# Fitting a nanobody to a bacterial PIN domain-containing protein

The site on this bacterial PIN domain-containing protein poses a mixed chemical problem. It presents acidic side chains, basic side chains and nonpolar surface, and a binder has to repay the cost of stripping water from any polar group it covers. All structures and outcomes here are computed predictions that no measurement has verified.

Target sequence: MRAIIDTNVFIAGLLWRGSPHVLLEHAHAGTLTVISSSTLIAELAGVLGRAKFAAILSMTSTSLERTTAEVRQLAEIIDPPPLEHPVCRDSTDDHVLALALSANADMVVSGDDDLLVLGSFANIPIVTPAEADQRLVR

Starting nanobody: QLQLVESGGGLVQAGGSMRLSCAASGSIRFNEMGWHRQAPGKQRELVAAILLDLTDYDDSVKGRFTISRDNTKNTVYLQMNSLKVEDTAVYYCARDKTANKDRYYWGQGTQVTVSS

Here is the predicted structure of the unmutated complex.
């Protein structure tokens, strides 16, 4: 199963237990292929570089650089062409949809209502982390 | 569209406490949420933000204000203690996007007035 995981869900999975973390356990086990891009990895690095993350990265004995490098090793990296026409209000959301289409994703995992409200894109379901975990159990 | 509705503002004496609430029409669990304020004649400024239970505060409110959320109610709170006259402002709830810092979803605002 091939999934795109939006940035804040990915960060939640890296740093805390819960539904996002279970997805990353599936990725380490090889039952889930996580799809990402240079754009999404740069976004993740930008968020982790914010001051509010400094203490938790230190407490988990990691760094911005190590975490970013681990994500690159975990994920299949694809850099898609942009969508022909904007779909979402946020260009980063459109990039997620472009990546899903180009990479033949089975699902997009998001916590963003702007994406979730679509329900699907090009027959690719857009789901919460809890819904993604349920799909991996079947 | 996500809608944000603030409540809990009003008049309070200096040294007092007040709790603001922001009810969201959709899920806030994985989104950065924040409280901003705008005093008369001033620019809107960030007061507190929360993402994945990690918090940030403006230096002027550290130790006095606490941001929190209840994901089951899609609600963000700002507990304001030891209020000062300079805390007088309209307080806005906001949702920020990680990739697009120029796009916020904003509430209507709630007035907080601290009297001496």
């Amino acid at each position: 199963m091939r999934a795109i995981i939006d940035t804040n869900v990915f960060i939640a999975g890296l740093l805390w237990r819960g539904s996002p973390h279970v997805l990353l356990e599936h990725a380490h086990a090889g039952t889930l292929t996580v799809i990402s891009s240079s754009t999404l990895i740069a976004e993740l690095a930008g968020v982790l570089g914010r001051a509010k993350f400094a203490a938790i990265l230190s407490m988990t004995s990691t760094s911005l650089e190590r975490t970013t490098a681990e994500v690159r090793q975990l994920a299949e990296i694809i850099d898609p062409p942009p969508l022909e026409h904007p779909v979402c209000r946020d260009s980063t959301d459109d990039h997620v949809l472009a990546l899903a289409l180009s990479a033949n994703a089975d699902m997009v995992v998001s916590g963003d209502d702007d994406l979730l409200v679509l329900g699907s894109f090009a027959n690719i379901p857009i789901v919460t982390p809890a819904e993604a975990d349920q799909r991996l159990v079947r | 569209q996500l809608q944000l509705v603030e409540s809990g503002g009003g008049l309070v004496q200096a040294g007092g406490s007040m709790r603001l609430s922001c009810a969201a029409s959709g899920s806030i669990r994985f989104n950065e949420m924040g409280w901003h304020r705008q005093a008369p004649g001033k620019q809107r400024e960030l007061v507190a933000a929360i993402l994945l239970d990690l918090t940030d505060y403006d230096d002027s409110v550290k130790g006095r204000f606490t941001i929190s959320r209840d994901n089951t109610k899609n609600t963000v709170y700002l507990q304001m203690n030891s209020l000062k006259v300079e805390d007088t402002a309209v307080y806005y709830c906001a949702r920020d996007k990680t990739a697009n810092k120029d796009r916020y979803y904003w509430g209507q605002g709630t007035q907080v007035t601290v009297s001496s």

Numbering runs sequentially along each chain, without an antibody scheme. Every substitution is in the binder, and each candidate is compared with the parent sequence, meaning the best design up to that point.

1. L51F, in CDR2, should come out ahead of the parent sequence. Leucine touches only target F53, whereas phenylalanine also reaches N8, I11 and W16, and binder D53 gains a hydrogen bond to that tryptophan. The broader ring probably fills this partly aromatic patch better. Although binder D56 loses its salt bridge to target K52, L51F is carried forward.

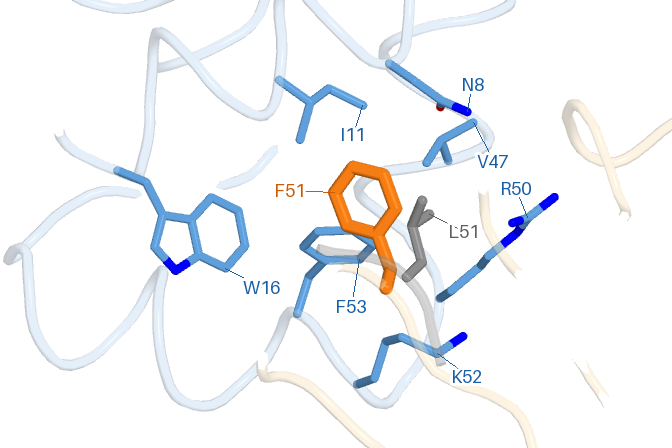
L51F near target N8, I11, W16 and F53, with the old side chain gray, the new one orange and target residues blue. In every panel, a dashed line is a polar contact in that particular model; a bond that most other predictions lack is treated as absent in the text.

2. The substitution is F30V, in CDR1, and the predicted hold on the target is looser. Phenylalanine lies against target V9, A12, P20, G111 and P129. Valine keeps only G111 and the backbone hydrogen bond to target N8, so it seems too short to span this nonpolar surface.

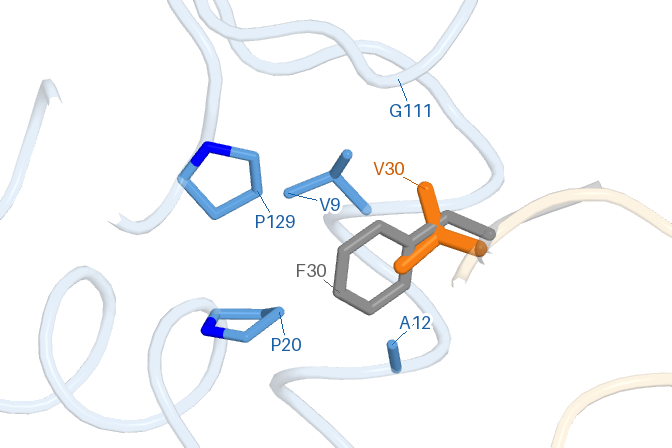
F30V with target V9, A12, P20, G111 and P129.

3. Predicted affinity following F51N turns out much lower. The candidate has no reliable bound arrangement, so its contacts cannot be read. A small polar amide is presumably a poor replacement for a ring against target I11, W16 and F53.

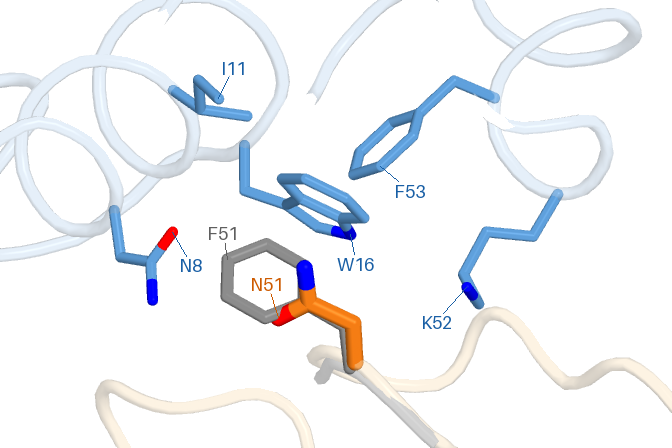
F51N, laid onto the parent's pose, near target N8, I11, W16 and F53.

4. Carrying F51I, the binder is expected to attach far less firmly. Again, no trustworthy complex emerges. Isoleucine is nonpolar, which suggests that position 51 needs the reach or flat shape of phenylalanine as well as its hydrophobicity. F51 stays.

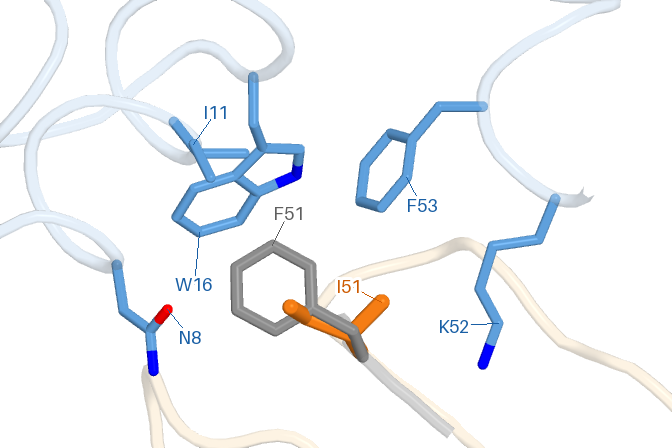
F51I with target N8, I11, W16, K52 and F53.

5. Y105L, in CDR3, should finish about level with the parent sequence. Tyrosine rests against target R89 and D114 and hydrogen bonds to the latter, while leucine makes no lasting contact. Those interactions apparently add little, perhaps because water serves the charged groups just as well. Y105 is retained.

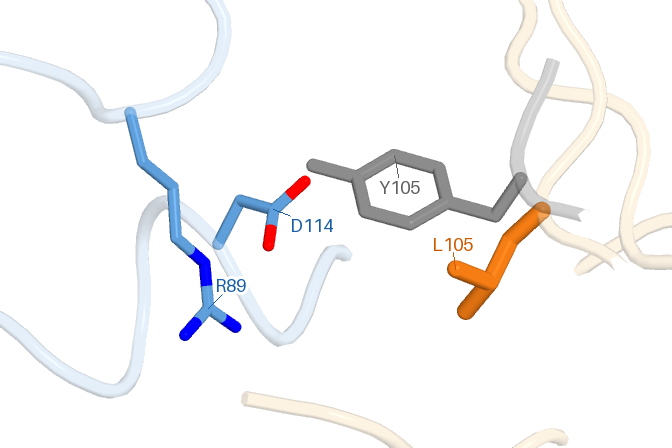
Y105L with target R89 and D114.

6. With F30Q, the modelled hold is much looser. The binder cannot be placed on the target with confidence. Glutamine is longer than valine yet fares worse, so the likely trouble is a polar amide facing the nonpolar target residues V9, A12, P20 and P129.

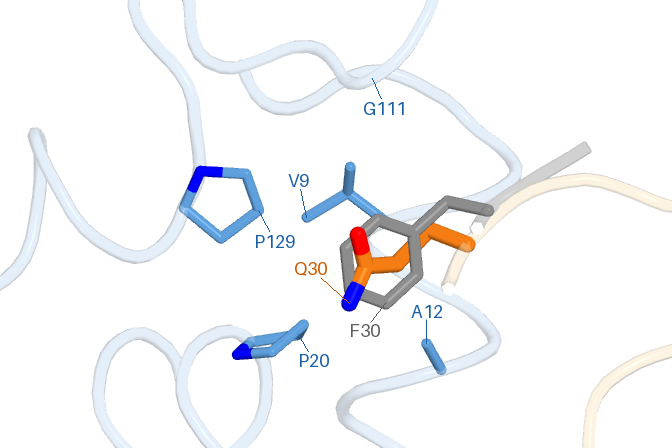
F30Q with target V9, A12, P20, G111 and P129.

7. Computed affinity after A99R, in CDR3, is higher. Alanine only grazes target R50. Arginine forms salt bridges with target D6, E43 and D93 and lies against T92, its long chain apparently delivering positive charge to an acidic cluster that alanine cannot engage. Binder F30 gives up contact with target V9 and G111, but A99R joins L51F in the parent sequence.

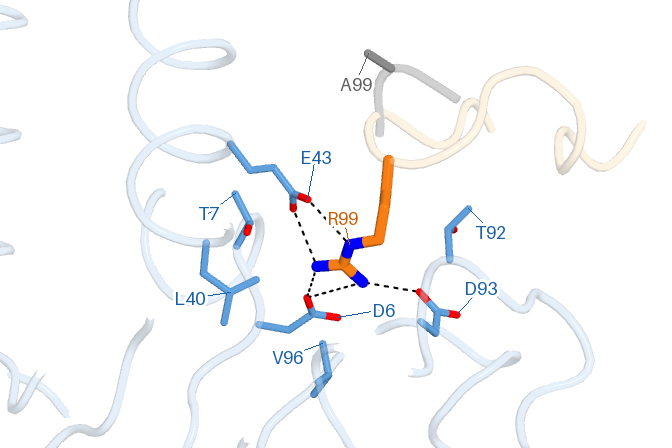
A99R, with the old binder laid onto the new pose, near target D6, E43, T92 and D93.

8. With R95S in CDR3, the binder is predicted to attach much less firmly. Arginine pairs with target D112 and D114, whereas serine finds no stable partner. Binder N31 and N100 also lose hydrogen bonds to target G111 and D90, respectively. R95 may therefore both offset negative charge and steady the surrounding interface.

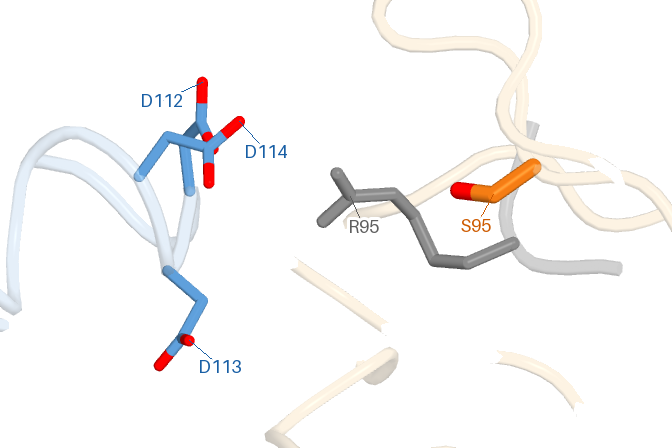
R95S with target D112, D113 and D114.

9. F51W should fall behind the parent sequence. Tryptophan keeps the contacts that phenylalanine now makes with target N8, W16 and F53, and adds I11 and A12, while binder T98 loses target V47. The contacts do not clearly explain the decline, though the larger ring may disturb the fit nearby.

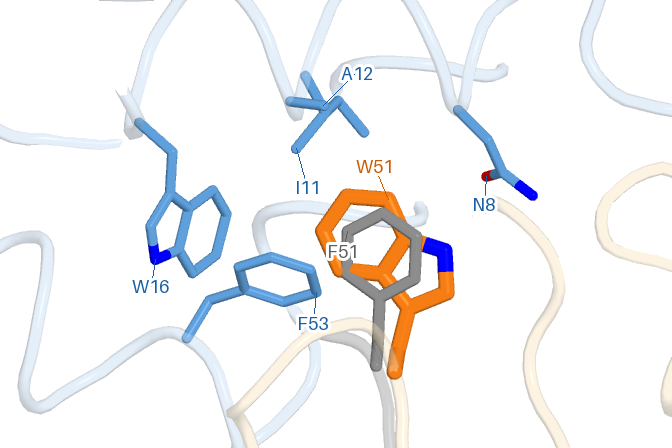
F51W with target N8, I11, A12, W16 and F53.

10. The substitution is R99N, and the computed hold is looser. Asparagine still touches target E43, but the salt bridges to D6, E43 and D93 disappear, and binder N100 loses target D90 and T92. Together with the alanine result, this suggests that the position needs charge and reach, which a short neutral side chain lacks.

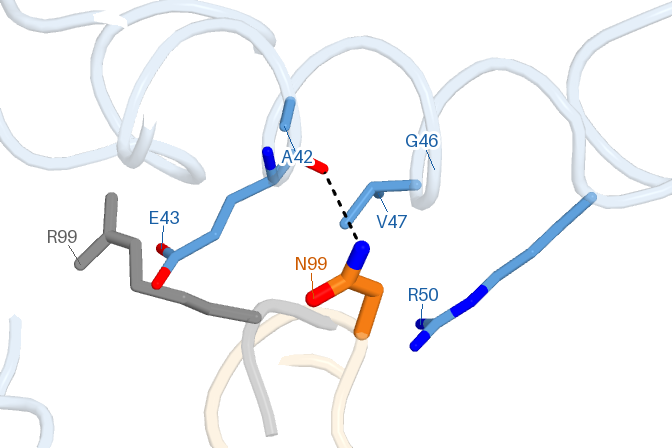
R99N, with the old binder laid onto the new pose, near target E43, V47 and R50.

11. Predicted affinity following T98F, in CDR3, is essentially unchanged. Threonine contacts target V47, and phenylalanine adds N8, I11 and R50. Losses elsewhere may cancel that gain: binder F51 leaves target N8, and binder N31 loses its hydrogen bond to the target G111 backbone. T98 stays.

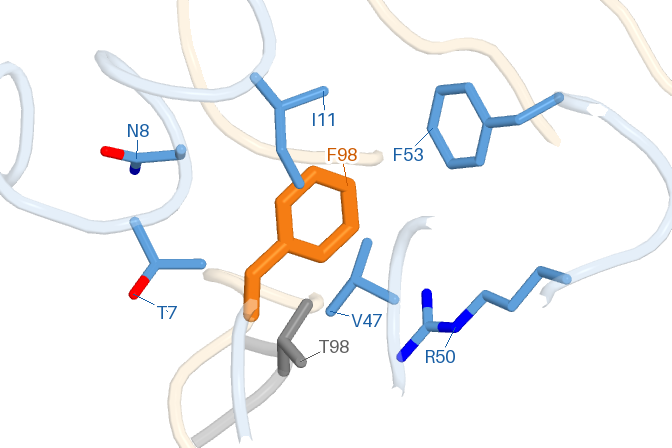
T98F with target N8, I11, V47 and R50.

12. Carrying K97S in CDR3, the binder is expected to attach far less firmly. Lysine forms salt bridges with target D90, D93, D112 and D114, while serine manages only a hydrogen bond to D90. These closely grouped carboxylates probably need a countercharge when covered, and new contacts from binder T98 do not compensate.

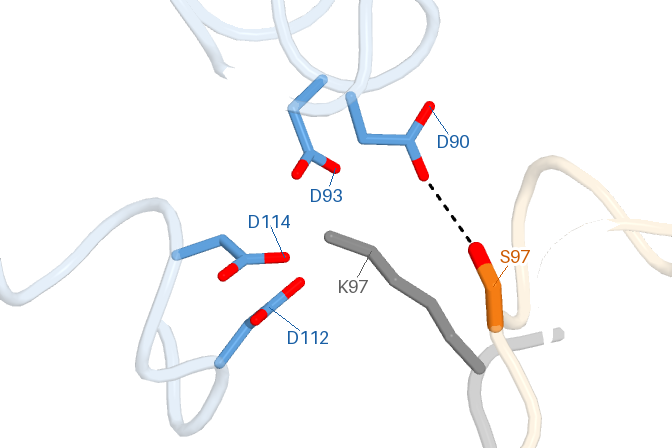
K97S with target D90, D93, D112 and D114.

13. E32Q, in CDR1, should land far behind the parent sequence. Salt bridges to target R50 and K52 give way to a hydrogen bond with K52, and binder D53 loses contact with target W16. Because glutamine is nearly the same size as glutamate, the missing negative charge is the likeliest cause.

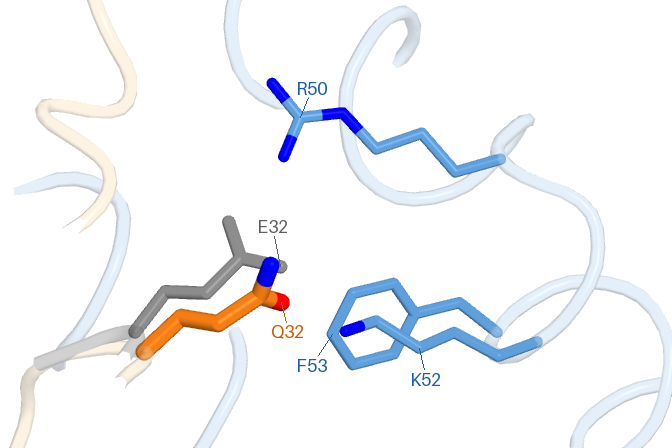
E32Q with target R50, K52 and F53.

14. With L54A, in CDR2, the predicted hold is tighter. Alanine retains leucine's contacts with target W16, K52 and F53 and loses I56, while binder F51 gains target A12. The smaller side chain may let the loop seat better, although the contact changes are too modest to establish that. L54A is carried forward.

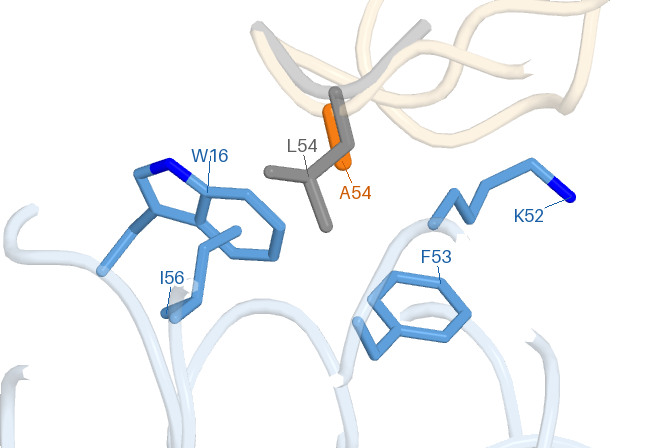
L54A with target W16, K52, F53 and I56.

15. Modelled affinity after K101P, in CDR3, is lower. Neither residue makes a persistent target contact, so direct interactions do not explain it. Proline may restrict the loop's backbone, and it removes a positive charge from a loop facing acidic surface. Binder R103 also stops resting against target D114. K101 stays.

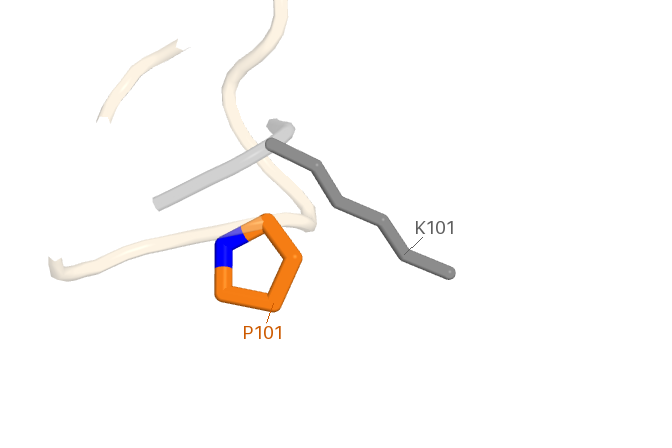
K101P, with no target residue close enough to be drawn.

16. Carrying F51I, now alongside A99R and L54A, the binder is predicted to attach less firmly. Phenylalanine contacts target N8, I11, A12, W16 and F53, whereas isoleucine touches only K52 and F53. Target W16 also loses its hydrogen bond with binder D53 and its contact with binder A54. The penalty is smaller than in candidate 4, possibly because the rest of the interface now offers more support.

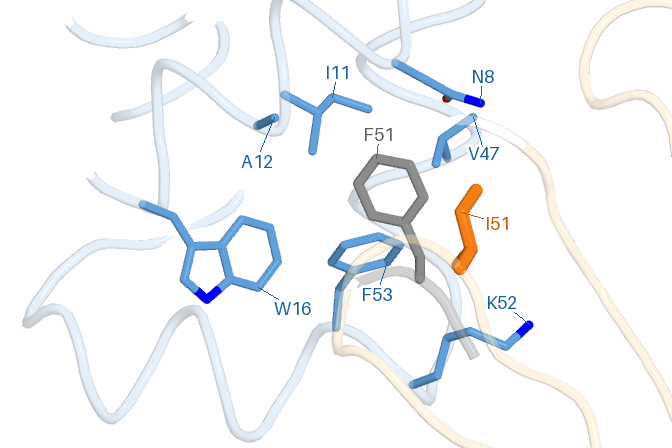
F51I with target N8, I11, A12, W16, K52 and F53.

The best design overall is candidate 14, which combines L51F, L54A and A99R. It ranks far above the starting nanobody, and its interface is predicted with confidence.

Final sequence: QLQLVESGGGLVQAGGSMRLSCAASGSIRFNEMGWHRQAPGKQRELVAAIFLDATDYDDSVKGRFTISRDNTKNTVYLQMNSLKVEDTAVYYCARDKTRNKDRYYWGQGTQVTVSS

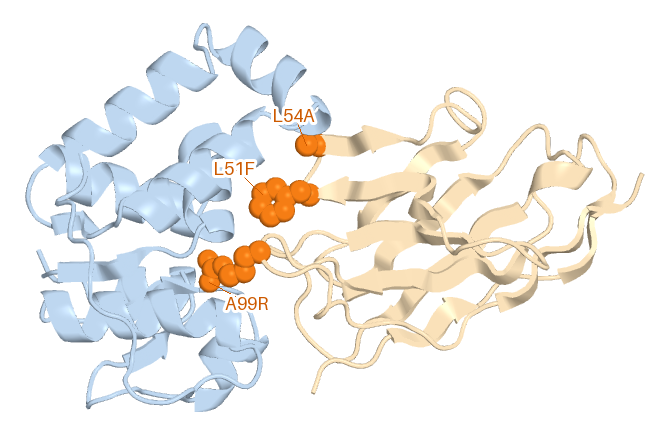
The whole final complex, with the target pale blue, the binder pale orange and the side chains from L51F, L54A and A99R as orange spheres.

For this target, the predictions favor matching charge locally. Long, positive side chains suit binder positions 95, 97 and 99, where R95, K97 and R99 together engage target D6, E43, D90, D93, D112 and D114. Binder position 32 needs the opposite, a carboxylate facing target R50 and K52. The neutral replacements tried at these positions all weaken predicted binding, even when they make a hydrogen bond.

On the nonpolar surfaces, the predictions favor phenylalanine at binder position 30, against target A12, P20 and P129, and at position 51, against target I11, W16 and F53. Alanine does better than leucine at binder position 54. The predictions argue against smaller aliphatic or polar side chains at 30 and 51, tryptophan at 51 and proline at 101. Positions 98 and 105 tolerate the substitutions tried without gaining from them, so added or lost contact alone is a poor guide to how a design will fare.